An antibody Fv against a DUF3617 family protein

The surface this antibody covers is a set of strands, mixing charged and hydrophobic side chains, together with the loops beside them and the end of the chain. It belongs to a DUF3617 family protein from Oxalobacteraceae. Every structure and every change in binding here comes from computer prediction, and none from an experiment.

The target sequence is: MKHTFIALPFIAAFTALAHGASAWEWILRPADMKYVIYGGELGDPYTPTSHDVHAAFYIRGQAAKEMFKAMGPDKKSECFIEKDGRIREKEHVTCRFRPSQGYECDFGFDLTTGKSIGGSIC

The starting Fv is: VH: EVKLVESGPELKKPGETVKISCKASGFTSTDAEMNWVKQAPGKGLKWMGWINIGTGALTYADDFKGRFAFSLETSASTAYLQINNLKNEDTATYFCARQDFGEGGNFYWGQGTTLTVSS VL: DIVMTQAPATLSVTPGDRVSLSCRASQSVGAFLYWYQQKSHESPRLLLKYAKTLVSGIPSRFSGSGSGSDFTLTINSVEPEDVGMYYCQNVYAFYSTFGGGTKLEIK

Co-folded model of the target and the binder:
């Protein structure tokens, strides 16, 4: 017998869980990301210097999915050709959905100024 | 000198399981991804995915989600590719390829493991 | 997936020729592009990384150009030991794909 204690004193508390489950919460979450620090351009990078240095970031998973959802609506882009793929952009932030791979976003910065410059090119 | 040495040739029957090893030596960091690449006889290179050496994070190419599993034995500096429920189309050479971010993103390749699956 | 298309499929040349091998991506991969040589029964050998950066130990007759979705590997003066298969690989973000390869052979 006896083990329902773990699952669920919380079975009885399900009204609280169901009531709160739809609400936004201020929660810091880990993210799946890659980055590069570079000088020059994304298409023609070279060794960064103190006056020519940029960062590009590539994120996937739940964070990218949430960013994609927030950046509607979908747009058409000749730079993204994928069967059943979708793309959303806001100035220099780009998020893509691919059925086989899920959501990915990219963004970047000029590190000498802090200005947004994007993480991908067409 | 860095080096990747894979396990020897395998002869298997359909339905069996194989585990291919890739032992690394001479690398100075774990900031790297171990990639696996399939090359069927007479065919090109097909990327299967990677496992991050430092974190264990996994990425599989879509065609390799299912019967294929990457793993690490960090105490032995060894990565593994396991293929379950072997099929005839699994006959190929399997390479490990380590992308080392501390070496400017270079890829270092094992010698390949030949797998033959036949009735 | 990002599709990498290489052309020509086979290139027959005479030693000393200057040759160019094409690699096209179905979407931009920036400069996240690698080139390999593979000789018969051997592992791939990394020639260039990030489209244009020659790897230490690779002869200077090899060079790369292009960015975004169109890339070229050039061999300035082909030598007999250059016979083999040549592959491009994108390493854009989290995923990768190889091109179908170009076979280089001597006439």
């Amino acid at each position: 017998m006896k083990h329902t204690f773990i699952a669920l004193p919380f079975i009885a508390a399900f009204t609280a869980l169901a009531h709160g489950a739809s609400a936004w919460e201020w929660i810091l979450r880990p993210a799946d990301m890659k980055y590069v620090i570079y000088g020059g351009e994304l298409g023609d990078p070279y060794t960064p210097t103190s006056h020519d240095v940029h960062a590009a970031f590539y994120i996937r998973g739940q964070a990218a999915k949430e960013m994609f959802k927030a950046m509607g609506p979908d747009k058409k882009s000749e730079c993204f050709i994928e069967k059943d793929g979708r793309i959303r952009e806001k100035e220099h932030v780009t998020c893509r959905f691919r059925p086989s791979q899920g959501y990915e976003c990219d963004f970047g910065f000029d590190l000498t100024t802090g200005k947004s410059i994007g993480g991908s090119i067409c | 000198e860095v080096k990747l040495v894979e396990s020897g040739p395998e002869l298997k029957k359909p339905g069996e399981t194989v585990k291919i090893s890739c032992k690394a030596s001479g690398f100075t960091s774990t900031d790297a991804e171990m990639n696996w690449v399939k090359q069927a006889p007479g065919k090109g290179l097909k990327w299967m995915g990677w496992i991050n050496i430092g974190t264990g994070a996994l990425t599989y190419a879509d065609d390799f989600k299912g019967r294929f599993a990457f793993s690490l034995e960090t105490s032995a500096s060894t990565a593994y590719l396991q293929i379950n429920n072997l099929k005839n189309e699994d006959t190929a050479t399997y390479f490990c390829a380590r992308q080392d971010f501390g070496e400017g993103g270079n890829f270092y390749w094992g010698q390949g493991t030949t797998l033959t699956v036949s009735s | 997936d990002i599709v990498m298309t290489q052309a020509p499929a086979t290139l027959s040349v005479t030693p000393g020729d200057r040759v160019s091998l094409s690699c096209r991506a179905s979407q931009s991969v920036g400069a996240f592009l690698y080139w390999y040589q593979q000789k018969s029964h051997e592992s791939p050998r990394l020639l260039l990384k990030y489209a244009k950066t020659l790897v230490s130990g690779i002869p200077s007759r090899f060079s790369g150009s292009g960015s975004g979705s169109d890339f070229t590997l050039t061999i300035n003066s082909v030598e007999p030991e250059d016979v083999g298969m040549y592959y491009c690989q994108n390493v854009y973000a989290f995923y990768s794909t190889f091109g179908g390869g170009t076979k280089l052979e001597i006439k």

Numbering runs sequentially along each chain, with no antibody scheme. Light CDR-L3 lies across the target's strands, CDR-L1 meets its loops and tail, and the heavy chain reaches target K34, R60 and S100. Each mutant is compared with the parent, the best design so far.

We begin with light G30R+A31G, and the modelled interaction gets much weaker. In this stretch of CDR-L1, A31 packs against target G43 and P45 and makes a backbone hydrogen bond with target L42. Glycine keeps none of this. Light G30 only grazes target L42, G43 and I121, while arginine rests on target S120. Added bulk and flexibility may together unseat the loop.

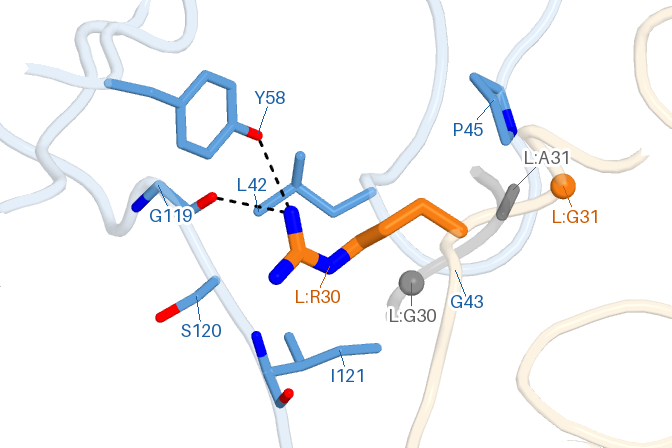
Light G30R+A31G near target L42, G43, P45 and S120, with old side chains gray, new ones orange and target residues blue. Here and below, any dashes link polar atoms that lie close in one sampled model; the discussion ignores those that don't recur across predictions.

Light S28A+Y92H underperforms in silico. In CDR-L1, alanine still touches target I121 but loses serine's hydrogen bond to that backbone and its contact with target C122. In CDR-L3, Y92 packs on target Y58 and hydrogen-bonds to target R96 and D106, whereas histidine merely brushes Y58, probably for lack of reach. Either mutation could be responsible.

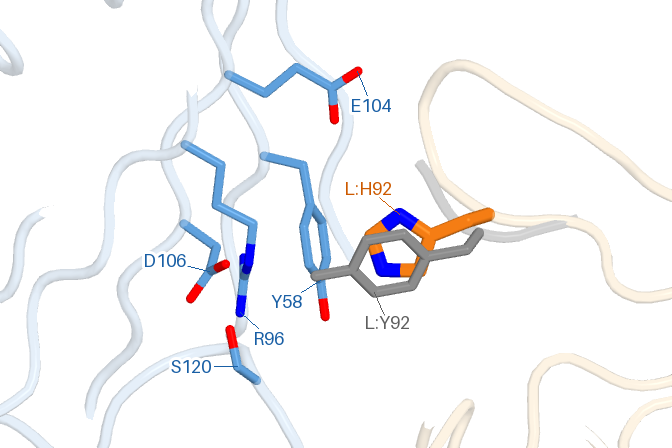
Light Y92H beside target Y58, R96 and D106.

With light A31L alone, the modelled interaction gets weaker. Leucine still lies against target G43 and P45, but the backbone bond to target L42 is gone. The larger side chain likely holds the two backbones apart.

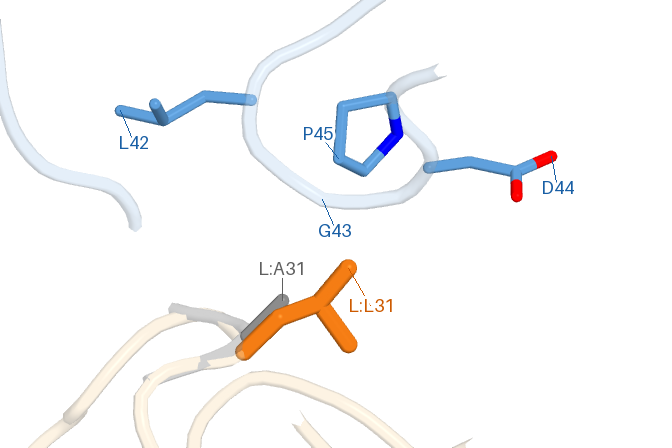
Light A31L against target L42, G43 and P45.

Light F94I underperforms by a wide margin in silico. This CDR-L3 phenylalanine nestles among target D32, M33, K34, Y58, I59, R60 and E104. With isoleucine, the Fv cannot be placed reliably. Hydrophobicity alone seems insufficient, and a flat ring may suit the long lysine and arginine side chains better.

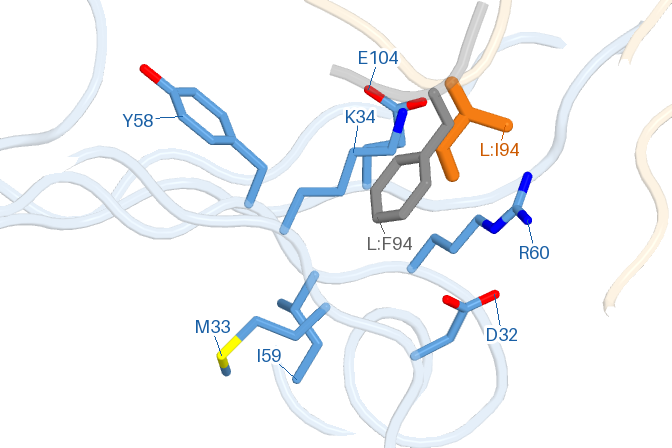
Light F94I, laid onto the parent's pose, among target K34, Y58, R60 and their neighbours.

For light S28M+A31Q, the modelled interaction is weaker. Methionine keeps the packing on target I121 and C122 but loses serine's hydrogen bond. Glutamine stays on target G43 and P45, trading the backbone bond with target L42 for a bond to the G43 backbone. As a pair, the longer side chains apparently fail to repay those losses.

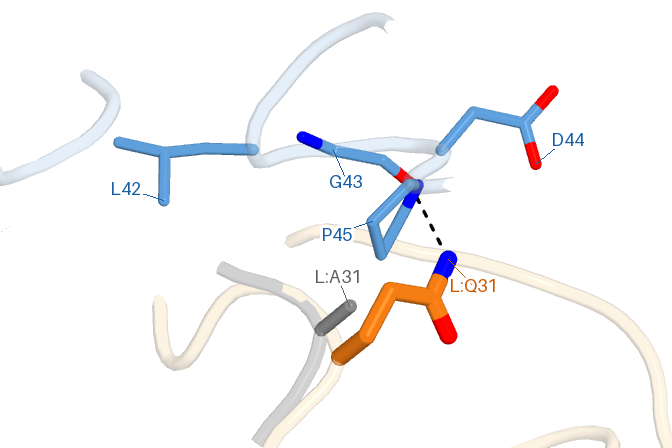
Light A31Q beside target L42, G43 and P45.

Light A31V+Y95M underperforms the parent in silico. Even valine loses the bond to target L42, while still touching target G43 and P45. In CDR-L3, Y95 hydrogen-bonds to target R60 and packs on target Q101 and E104, and methionine retains only Q101. Heavy L58 and D62 gain hydrogen bonds as light D1 loses some, so several changes may contribute.

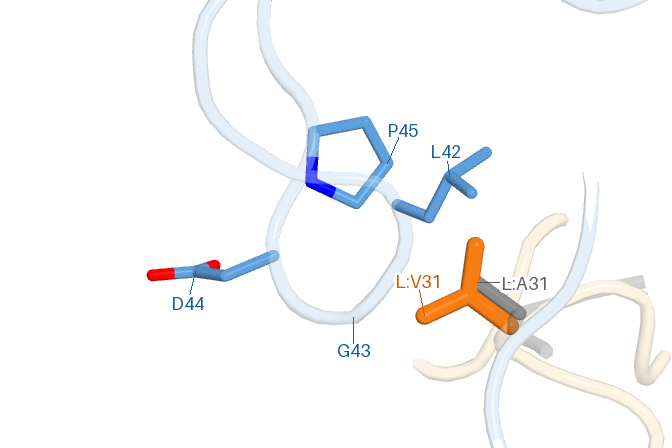
Light A31V facing target L42, G43 and P45.

Heavy W50D + light Y95H makes the modelled interaction weaker. Heavy W50, in CDR-H2, skims target K34 and R60. An aspartate might be expected to pair with them, but it finds no lasting contact. Light H95 keeps target Q101 and lets go of target R60 and E104. We cannot separate the two effects.

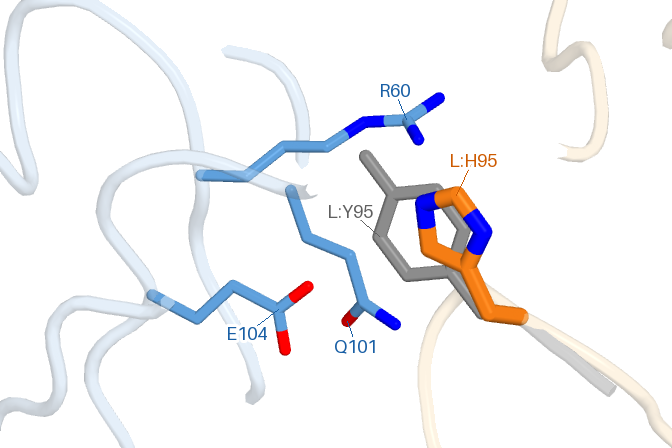
Light Y95H near target R60, Q101 and E104.

Heavy T59S leaves the modelled interaction about the same. Both side chains offer a hydroxyl from CDR-H2, and both hydrogen-bond to target R60, so threonine's methyl group appears dispensable. The parent keeps T59.

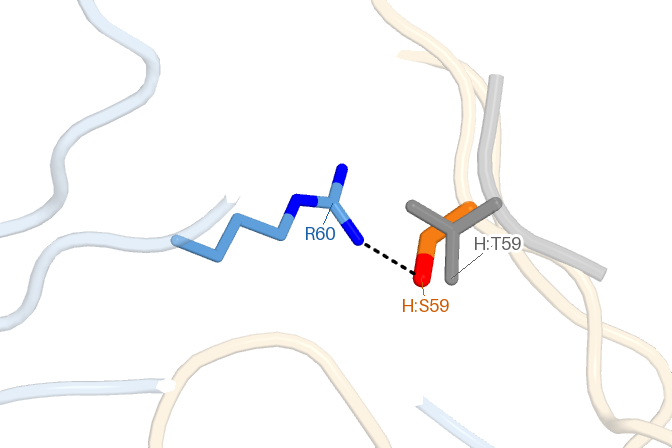
Heavy T59S beside target R60.

Light S28P+Y92R outperforms the parent in silico. Proline gives up the contacts with target I121 and packs on target C79 and C122. Arginine keeps tyrosine's packing on target Y58 and replaces its hydrogen bonds with salt bridges to target E104 and D106. Those plausibly outweigh the nearby positive charges of target R96 and R98, though proline may also contribute. Light Y95 loses its bond to target R60. Both mutations are carried into the new parent.

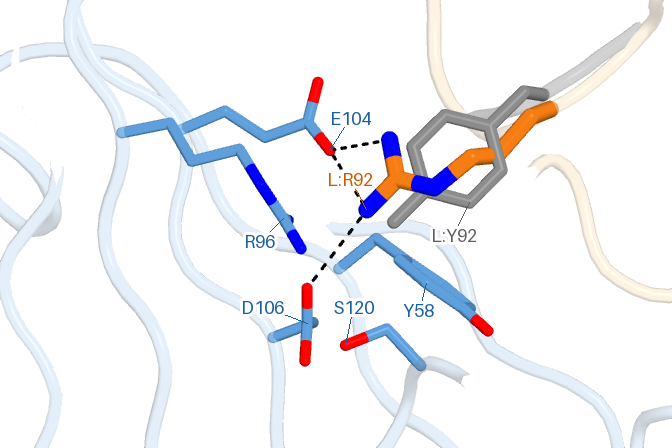
Light Y92R among target Y58, R96, E104 and D106.

On that parent, light R92V makes the modelled interaction weaker. Valine is short and uncharged, loses both salt bridges and the packing on target Y58, and only just reaches target I121. This single mutation supports a role for the arginine itself.

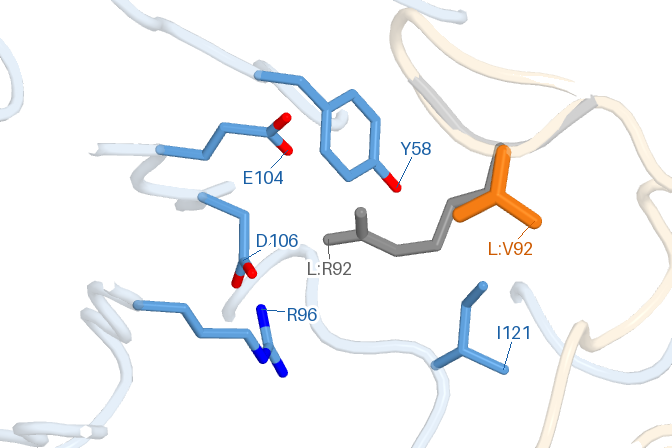
Light R92V with target Y58, E104, D106 and I121.

Light A31L+R92Y heavily underperforms in silico. Leucine again keeps target G43 and P45 but loses the bond to target L42. Tyrosine packs on target Y58 without the salt bridges, and does not recover its original hydrogen bonds. Light Q27 also loses bonds to target E82 and R98. The costs at the two sites probably add up.

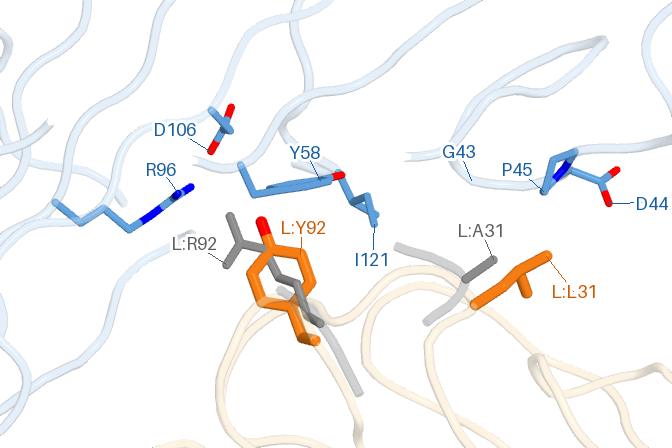
Light A31L+R92Y with target G43, P45, Y58 and D106.

With light F32D, the modelled interaction gets far weaker. The CDR-L1 phenylalanine packs against target Y58, while aspartate holds no consistent contact. A small, charged group that prefers water is presumably a poor substitute for a ring here.

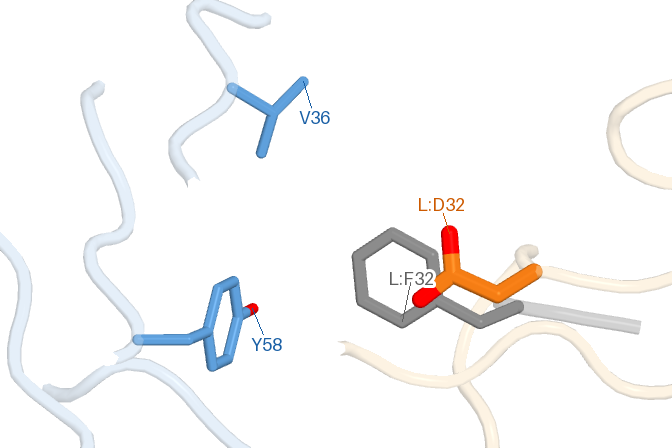
Light F32D near target V36 and Y58.

Light G30A outperforms the parent in silico. Where glycine scarcely meets the target, alanine packs on target L42 and I121. One methyl group seems to fill a small hydrophobic gap, and it may also steady CDR-L1. A30 joins P28 and R92 in the parent.

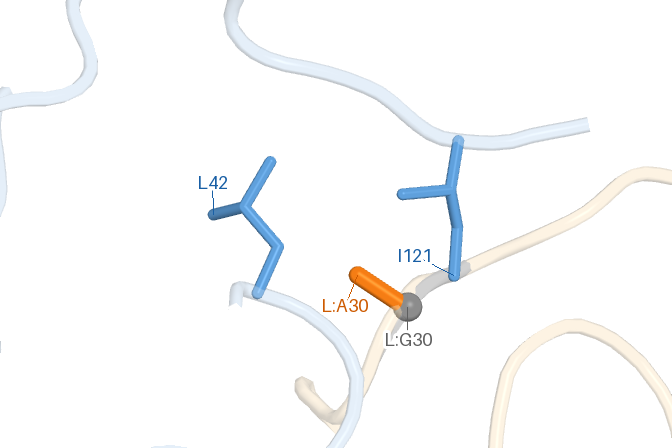
Light G30A beside target L42 and I121.

Heavy L58M + light F94D makes the modelled interaction much weaker. Heavy L58, in CDR-H2, has only a glancing contact with target R60, while light F94 is surrounded by the target's strands. The mutant has no dependable pose, so its contacts cannot be read. Losing the ring and placing an acid near target D32 and E104 is the likelier cause, although the methionine is never tested alone.

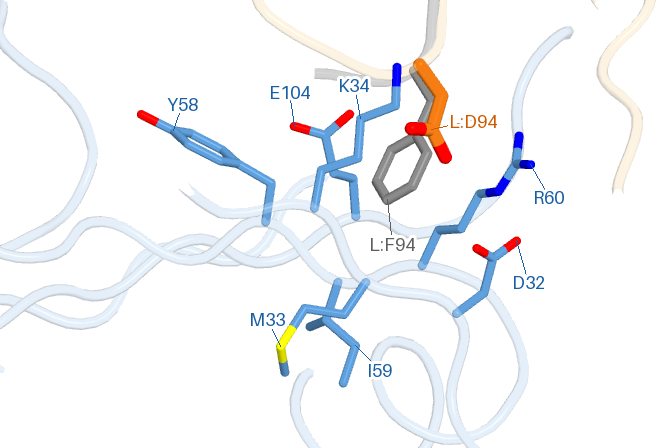
Light F94D, laid onto the parent's pose, among target D32, K34, Y58, R60 and E104.

The best design overall carries light S28P+G30A+Y92R and an unchanged heavy chain. It outperforms the start in silico, and its interface is predicted with confidence.

Its sequence is: VH: EVKLVESGPELKKPGETVKISCKASGFTSTDAEMNWVKQAPGKGLKWMGWINIGTGALTYADDFKGRFAFSLETSASTAYLQINNLKNEDTATYFCARQDFGEGGNFYWGQGTTLTVSS VL: DIVMTQAPATLSVTPGDRVSLSCRASQPVAAFLYWYQQKSHESPRLLLKYAKTLVSGIPSRFSGSGSGSDFTLTINSVEPEDVGMYYCQNVRAFYSTFGGGTKLEIK

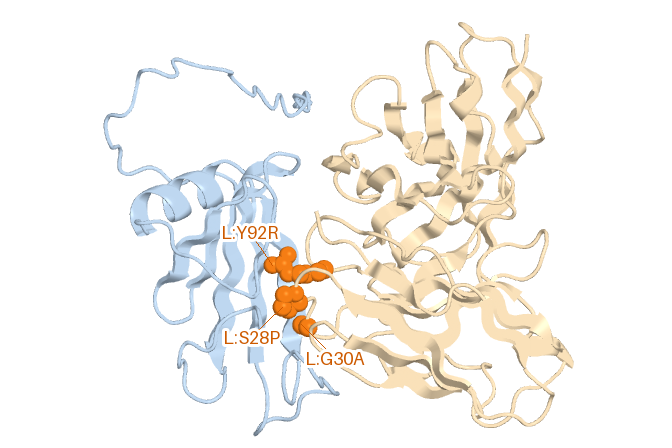
The final complex, with the target pale blue, the binder pale orange and the side chains that differ from the start as orange spheres.

So what does this target want? The predictions favor phenylalanine at light 94, among target K34, Y58 and R60, and another at light 32, against target Y58. At light 92 they favor arginine, long and positive enough to reach target E104 and D106. Alanine suits light 30, against target L42 and I121, and light 31, where every replacement tried loses the backbone bond to L42. Proline at light 28 and tyrosine at light 95 belong to the favored design, though neither is tested in isolation.

On the heavy chain, either threonine or serine at 59 serves target R60. The salt bridges from heavy E33 to target K34 and from light K52 to target D44 are present in both the starting and final models, but untested. The predictions argue against giving up the rings at light 32 and 94, enlarging light 31, or putting a short, neutral side chain at light 92.